Nanobody design against a DUF2203 family protein

The target is a DUF2203 family protein from a Chloroflexota bacterium, possibly a single domain of it.

Target sequence: MPSDLASRIERFAEMAEDLEAYLDERAELVELFIRRELIEDALRAGAELAAADRARLDAADAKLLRRRRRLLRRFPELFEDRPADVPRVYWWWYLDEGPRVREEPVAGAKER

Starting nanobody, numbered sequentially: EVQLVESGGGLVQAGGSLRLSCVASGIKLRLSQLAWYRQPPGNERDWVATIIGNIIDYADSVKGRFTVSRDNAKNTLYLQMNSLEPEDTATYYCWDKIDDIWGQGTLVTVSS

Co-folded model of the target and the binder:
Amino acid sequence: MPSDLASRIERFAEMAEDLEAYLDERAELVELFIRRELIEDALRAGAELAAADRARLDAADAKLLRRRRRLLRRFPELFEDRPADVPRVYWWWYLDEGPRVREEPVAGAKER
Amino acid sequence: EVQLVESGGGLVQAGGSLRLSCVASGIKLRLSQLAWYRQPPGNERDWVATIIGNIIDYADSVKGRFTVSRDNAKNTLYLQMNSLEPEDTATYYCWDKIDDIWGQGTLVTVSS
Repeated sequence: MPSDLASRIERFAEMAEDLEAYLDERAELVELFIRRELIEDALRAGAELAAADRARLDAADAKLLRRRRRLLRRFPELFEDRPADVPRVYWWWYLDEGPRVREEPVAGAKER
Repeated sequence: EVQLVESGGGLVQAGGSLRLSCVASGIKLRLSQLAWYRQPPGNERDWVATIIGNIIDYADSVKGRFTVSRDNAKNTLYLQMNSLEPEDTATYYCWDKIDDIWGQGTLVTVSS
């Protein structure tokens, strides 16, 4: 049975917590990215999150961004050989371009 | 609803070839972690091959004879089996590690 959204977030967050312990193979990072994509697709299709699950997802995302230079150094080929035509909304595939990829495009975002 | 459906199995003489298909619905195969497993009669399931992103690994017993590929437009995973041996006789399953979903299997019988 496919996992529900809360279970997918829990699994993604567990893997993100263990990045330093489990970054022995790039296949593990690709799995993490795939799990994040499934979460994003569900959210864009209208799935709703409890506040606790949103917080857990946000914390895991922040850890990915915080560790991006280490990921790039450890697995440069994953970003060099990124699957073709991955949409930019899946920002984790574009960590080589910096943390700004989560916020682009930012048309009008500077007006506060 | 998530489903994996294998097809392409049958009876083939030793030295022959078969191409198995695994058609997915309800999941994206583009970035999935997928595997082929086989279960010989009266035995446990054995790993055959894994594909995640552009990373493909094979069991030593099939390396050089079997080839995995994926057609993302058709959401289909393939197993091309060449130089088949009687020891390749098994029910072949595709598996999605992300959601822990198995197909129903397709029987391959290799006669001597």

All structures and binding effects described here are computed, not measured.

What happens when the binder changes from D to I at position 99? In CDR3, D99 forms a salt bridge with the target's R8 and rests against P2. Predicted affinity falls sharply, and the starting design remains the incumbent, the best design so far. No reliable binding pose emerges, but isoleucine cannot pair with arginine, so the lost salt bridge is a likely cause.

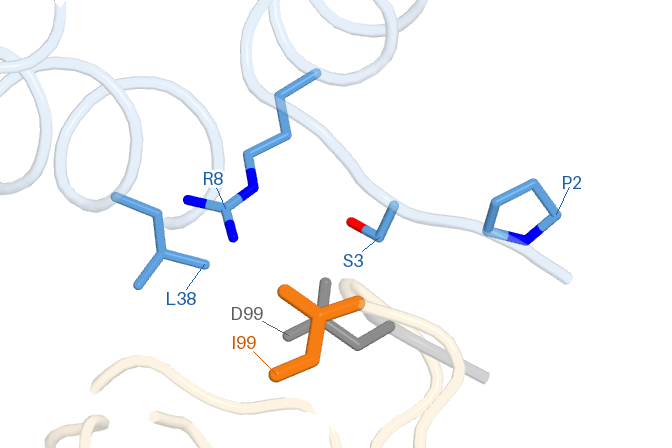
D to I at position 99 near target P2, S3, R8 and L38, with the old side chain gray, the new one orange and target residues blue. Each close-up shows one of several predicted models, with close polar atoms joined by dashes; some don't hold up in repeat predictions, and the text doesn't count them.

What about L to I at position 31 together with D to E at position 99? The binder's L31, in CDR1, lies against target E37, while D99 pairs with R8. The calculation disfavors this design, and it is dropped. Its pose is uncertain. Both mutations preserve chemical character, which suggests that shape or reach matters at one or both sites.

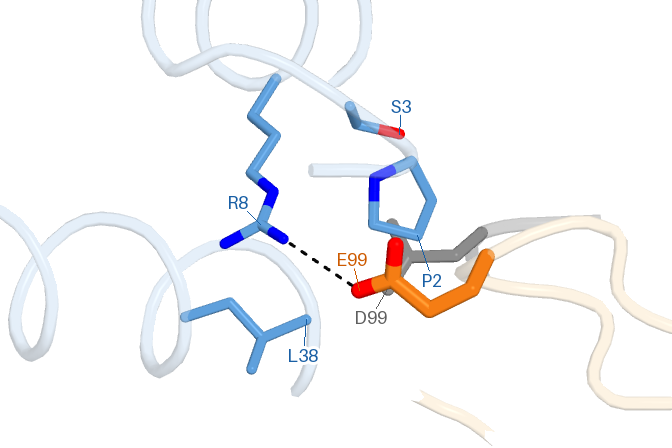
D to E at position 99, with target P2, S3, R8 and L38.

How does the binder fare with K to P at position 28 and Q to Y at position 33? Both are in CDR1, where K28 has no lasting target contact and Q33 only grazes the target's E31. Predicted affinity rises, and this design becomes the incumbent. Y33 packs against E31, P28 makes no persistent contact, and the binder's I27 now meets target L38. Tyrosine offers more packing surface and proline may stiffen the loop, though their contributions cannot be separated.

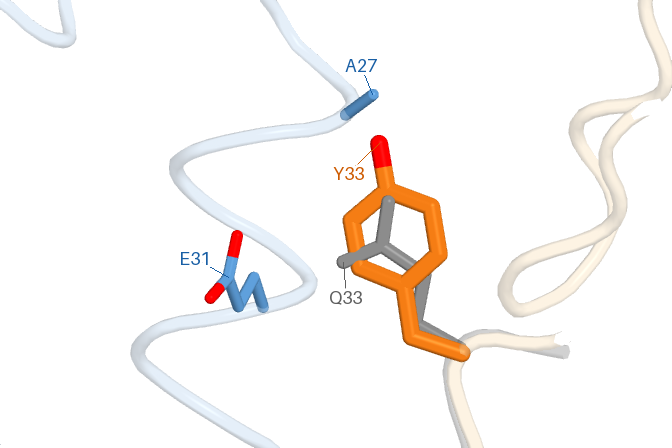
Q to Y at position 33, with target A27 and E31.

What follows from I to V at position 55 and K to R at position 97? I55, in CDR2, sits against target R26 and A27, and K97, in CDR3, forms a salt bridge with target E31. The modelled interaction gets much weaker, so neither mutation is kept. There is no dependable pose to inspect. Valine may be too short, or arginine's broader tip may fit poorly.

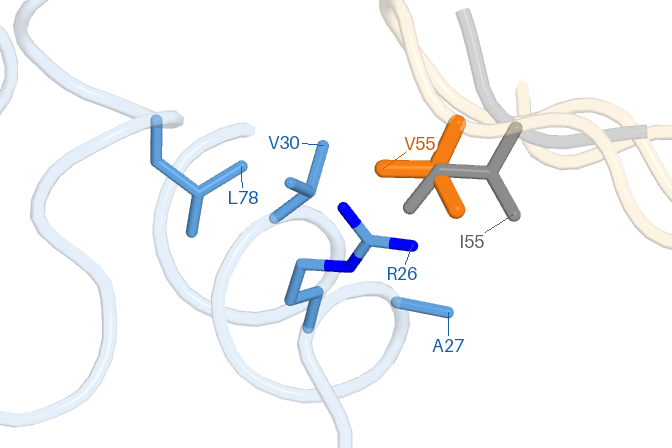
I to V at position 55, with target R26, A27, V30 and L78.

What is the effect of L to F at position 31 and I to L at position 98? The incumbent's L31 touches target E37 and L38, and I98, in CDR3, touches R35. This design is expected to be a far weaker binder and is set aside. Its placement on the target is unresolved. Both sites stay hydrophobic, so a bulky ring or shifted branching may be the difficulty.

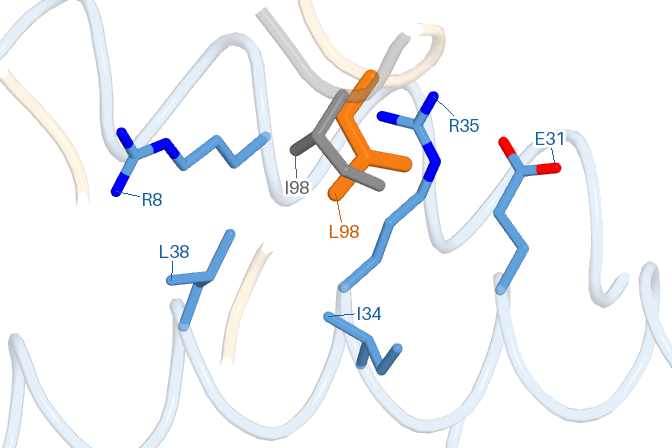
I to L at position 98, with target R8, E31, I34, R35 and L38.

How do Y to R at position 33 and G to M at position 53 compare with the incumbent? Y33 leans on the target's E31, while G53, in CDR2, makes no consistent contact. The modelled interaction gets stronger, and both mutations carry forward. R33 keeps the packing against E31 and forms salt bridges with target E28 and E31, while M53 reaches target V30, P83 and W93. The binder's I98 also meets E31, although K97 now lies near the target's like-charged R11 and R35. A positive charge suits the acidic patch and methionine suits the hydrophobic one, so either or both could explain the gain.

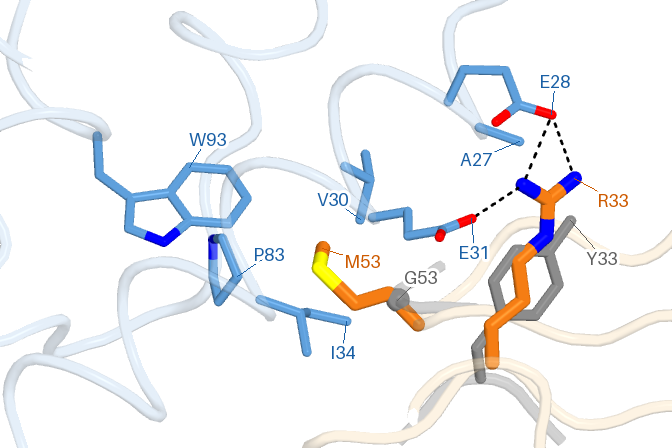
Y to R at position 33 and G to M at position 53, with target A27, E28, V30, E31, P83 and W93.

What do R to L at position 30 and L to M at position 31 do? In CDR1, the binder's R30 forms a salt bridge with target E37, and L31 contacts E37 and L38. Predicted affinity decreases greatly, leaving the incumbent in place. No trustworthy pose is found. Removing the positive partner of E37 is a plausible cause, but methionine may also contribute.

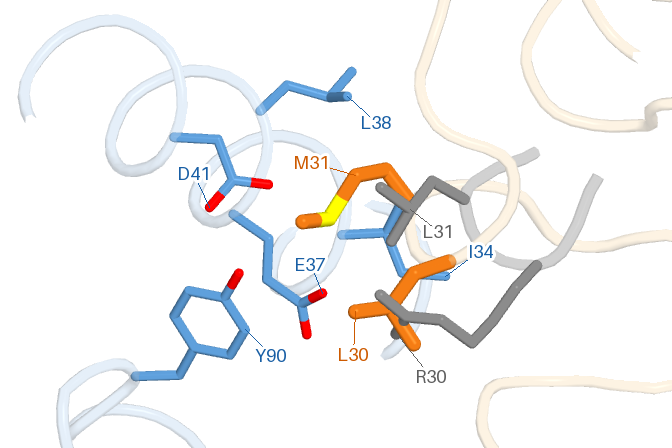
R to L at position 30 and L to M at position 31, with target I34, E37, L38 and D41.

What comes of I to V at position 52 with I to T at position 55? In CDR2, I52 covers target A27, V30, E31 and I34, and I55 covers R26, A27 and V30. The pair is strongly disfavored by the calculation and is discarded. The pose is unclear, but both side chains shrink and threonine adds polarity, which probably loosens the packing against this helix.

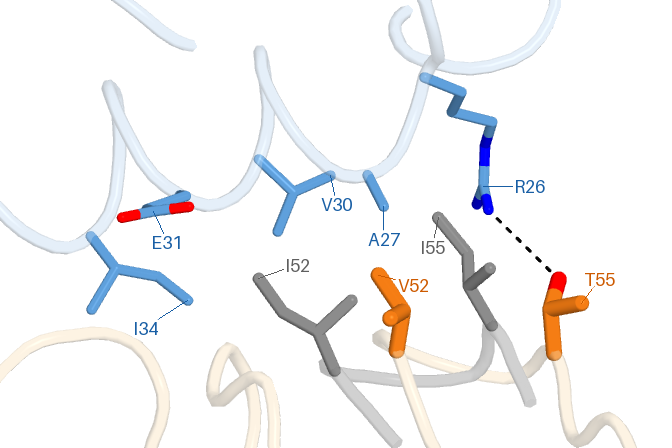
I to V at position 52 and I to T at position 55, with target R26, A27, V30, E31 and I34.

What if the binder takes R to D at position 33 and M to F at position 53? R33 pairs with target E28 and E31, and M53 nestles against V30, P83 and W93. Predicted affinity falls steeply, and the incumbent stands. The model settles on no convincing pose. Aspartate would probably repel the glutamates, and a rigid ring may fit less easily than methionine.

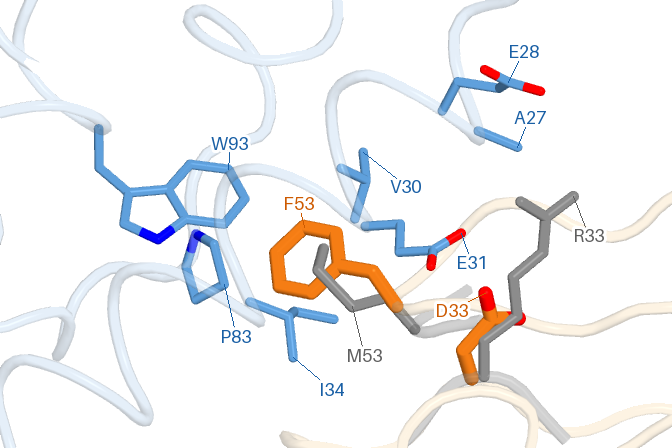
R to D at position 33 and M to F at position 53, with target E28, V30, E31, P83 and W93.

How does I to V at position 52 work alongside I to W at position 98? I52 lies along the target helix from A27 to I34, and I98 touches target E31 and R35. The design is expected to be a much weaker binder and goes no further. Without a reliable pose, a gap left by valine and crowding by tryptophan both remain possible explanations.

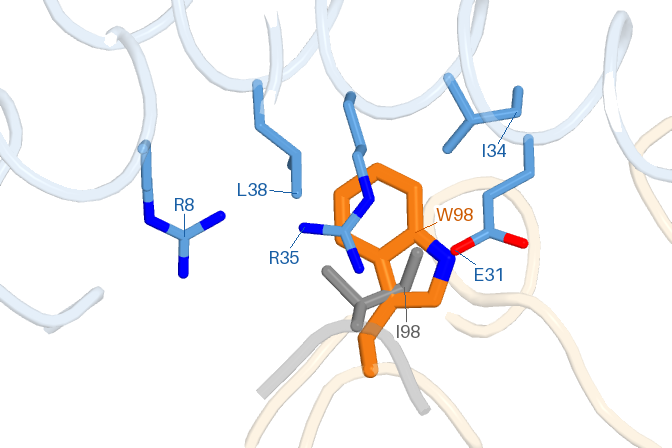
I to W at position 98, with target R8, E31, I34, R35 and L38.

What results from I to T at position 55 and I to G at position 98? I55 contacts target R26, A27 and V30, and I98 contacts E31 and R35. The modelled interaction becomes far weaker, so both isoleucines stay. The binding arrangement is uncertain, though each mutation removes hydrophobic surface, and glycine may also make CDR3 more flexible.

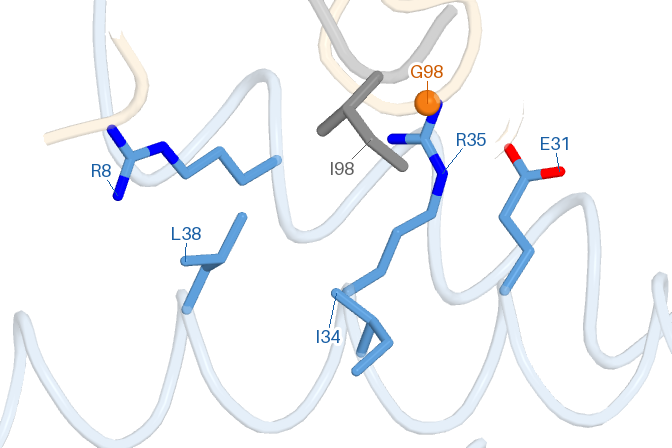
I to G at position 98, with target R8, E31, I34, R35 and L38.

What does D to N at position 99 do on its own? The incumbent's D99 forms a salt bridge with target R8. Predicted affinity decreases, and aspartate is retained. N99 only brushes R8, and the binder's R33 loses its packing against target E31. Asparagine is nearly the same shape as aspartate but neutral, so the charge itself appears to matter.

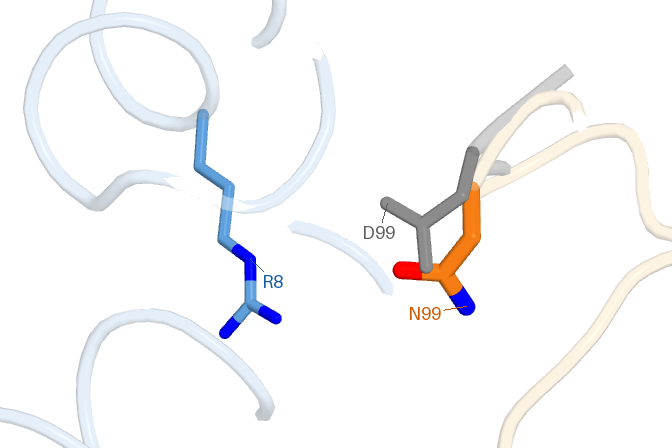
D to N at position 99, with target R8.

And L to I at position 31 alone? The binder's L31 rests on target E37 and L38. The calculation heavily disfavors the mutation, and the incumbent is unchanged. I31 makes only glancing contact with target I34, E37 and L38. Isoleucine branches closer to the backbone than leucine, which probably keeps it from fitting this surface.

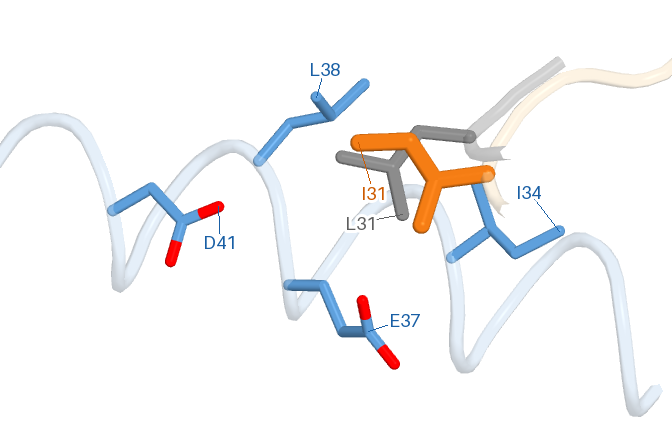
L to I at position 31, with target I34, E37, L38 and D41.

Where do L to N at position 31 and K to R at position 97 lead? L31 touches target E37 and L38, while K97 packs and pairs with target E31, close to the positive R11 and R35. Predicted affinity falls a long way, and the design is not adopted. No clear pose emerges. Arginine at 97 appears in both this and an earlier disfavored pair, which casts suspicion on it without isolating its effect from that of asparagine.

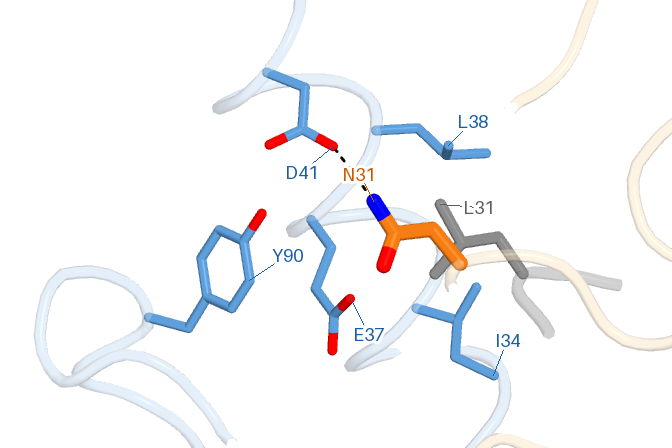
L to N at position 31, with target I34, E37, L38, D41 and Y90.

What is the outcome of M to K at position 53? M53 lies against the target's V30, P83 and W93. This design is expected to be a weaker binder, so methionine stays. K53 touches target V30 and I34 and forms a salt bridge with E37, but gives up P83 and W93. The new charge pair apparently does not repay the lost hydrophobic packing.

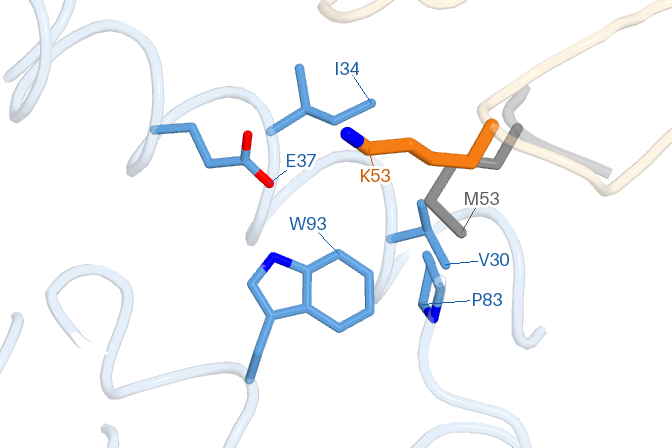
M to K at position 53, with target V30, I34, E37, P83 and W93.

What happens with L to Q at position 31? The binder's L31 sits against target E37 and L38. Predicted affinity increases, and this design becomes the incumbent. Q31 keeps contact with L38 and hydrogen bonds to target E37 and D41. The binder's I98 gains contact with target I34 as I52 loses it, and I101 meets target M1. Glutamine probably suits this mixed surface because its stem can pack while its amide reaches the acidic groups, which the shorter asparagine may be unable to do.

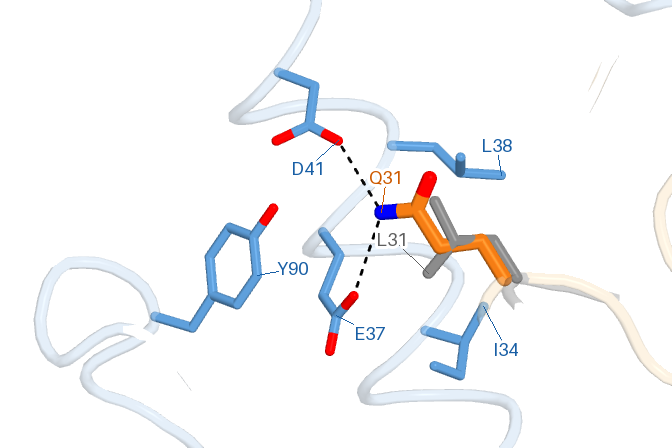
L to Q at position 31, with target I34, E37, L38, D41 and Y90.

The best design overall carries K to P at position 28, L to Q at position 31, Q to R at position 33 and G to M at position 53. It is expected to be a much stronger binder than the starting nanobody, with moderate confidence in the modelled interface.

Its sequence is: EVQLVESGGGLVQAGGSLRLSCVASGIPLRQSRLAWYRQPPGNERDWVATIIMNIIDYADSVKGRFTVSRDNAKNTLYLQMNSLEPEDTATYYCWDKIDDIWGQGTLVTVSS

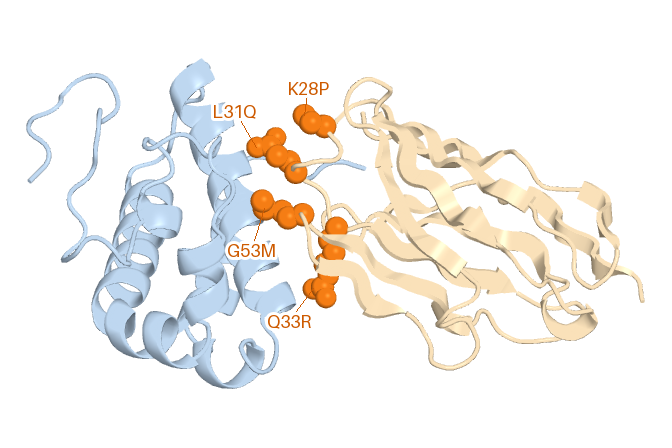
The whole final complex, with the target pale blue, the binder pale orange and side chains that differ from the start as orange spheres.

For this target, the predictions favor a binder that matches the acidic and hydrophobic parts of the helix running from R26 to D41. On the acidic side, the binder's R33 pairs with target E28 and E31, K97 with E31, and R30 with E37, while a long, neutral hydrogen bond donor at position 31 reaches E37 and D41. On the hydrophobic side, they favor methionine at 53 against target V30, P83 and W93, isoleucines at 52 and 55 around A27 and V30, and isoleucine at 98 against I34 and R35. Position 99 is best served by aspartate facing target R8.

The predictions argue against losing the charge at 99, placing isoleucine at 31, or trading the packing at 53 for a salt bridge. They also disfavor designs that shrink 52 or 55, reshape 98, remove the positive charge at 30 or 33, or put arginine at 97, although that evidence comes only from paired mutations.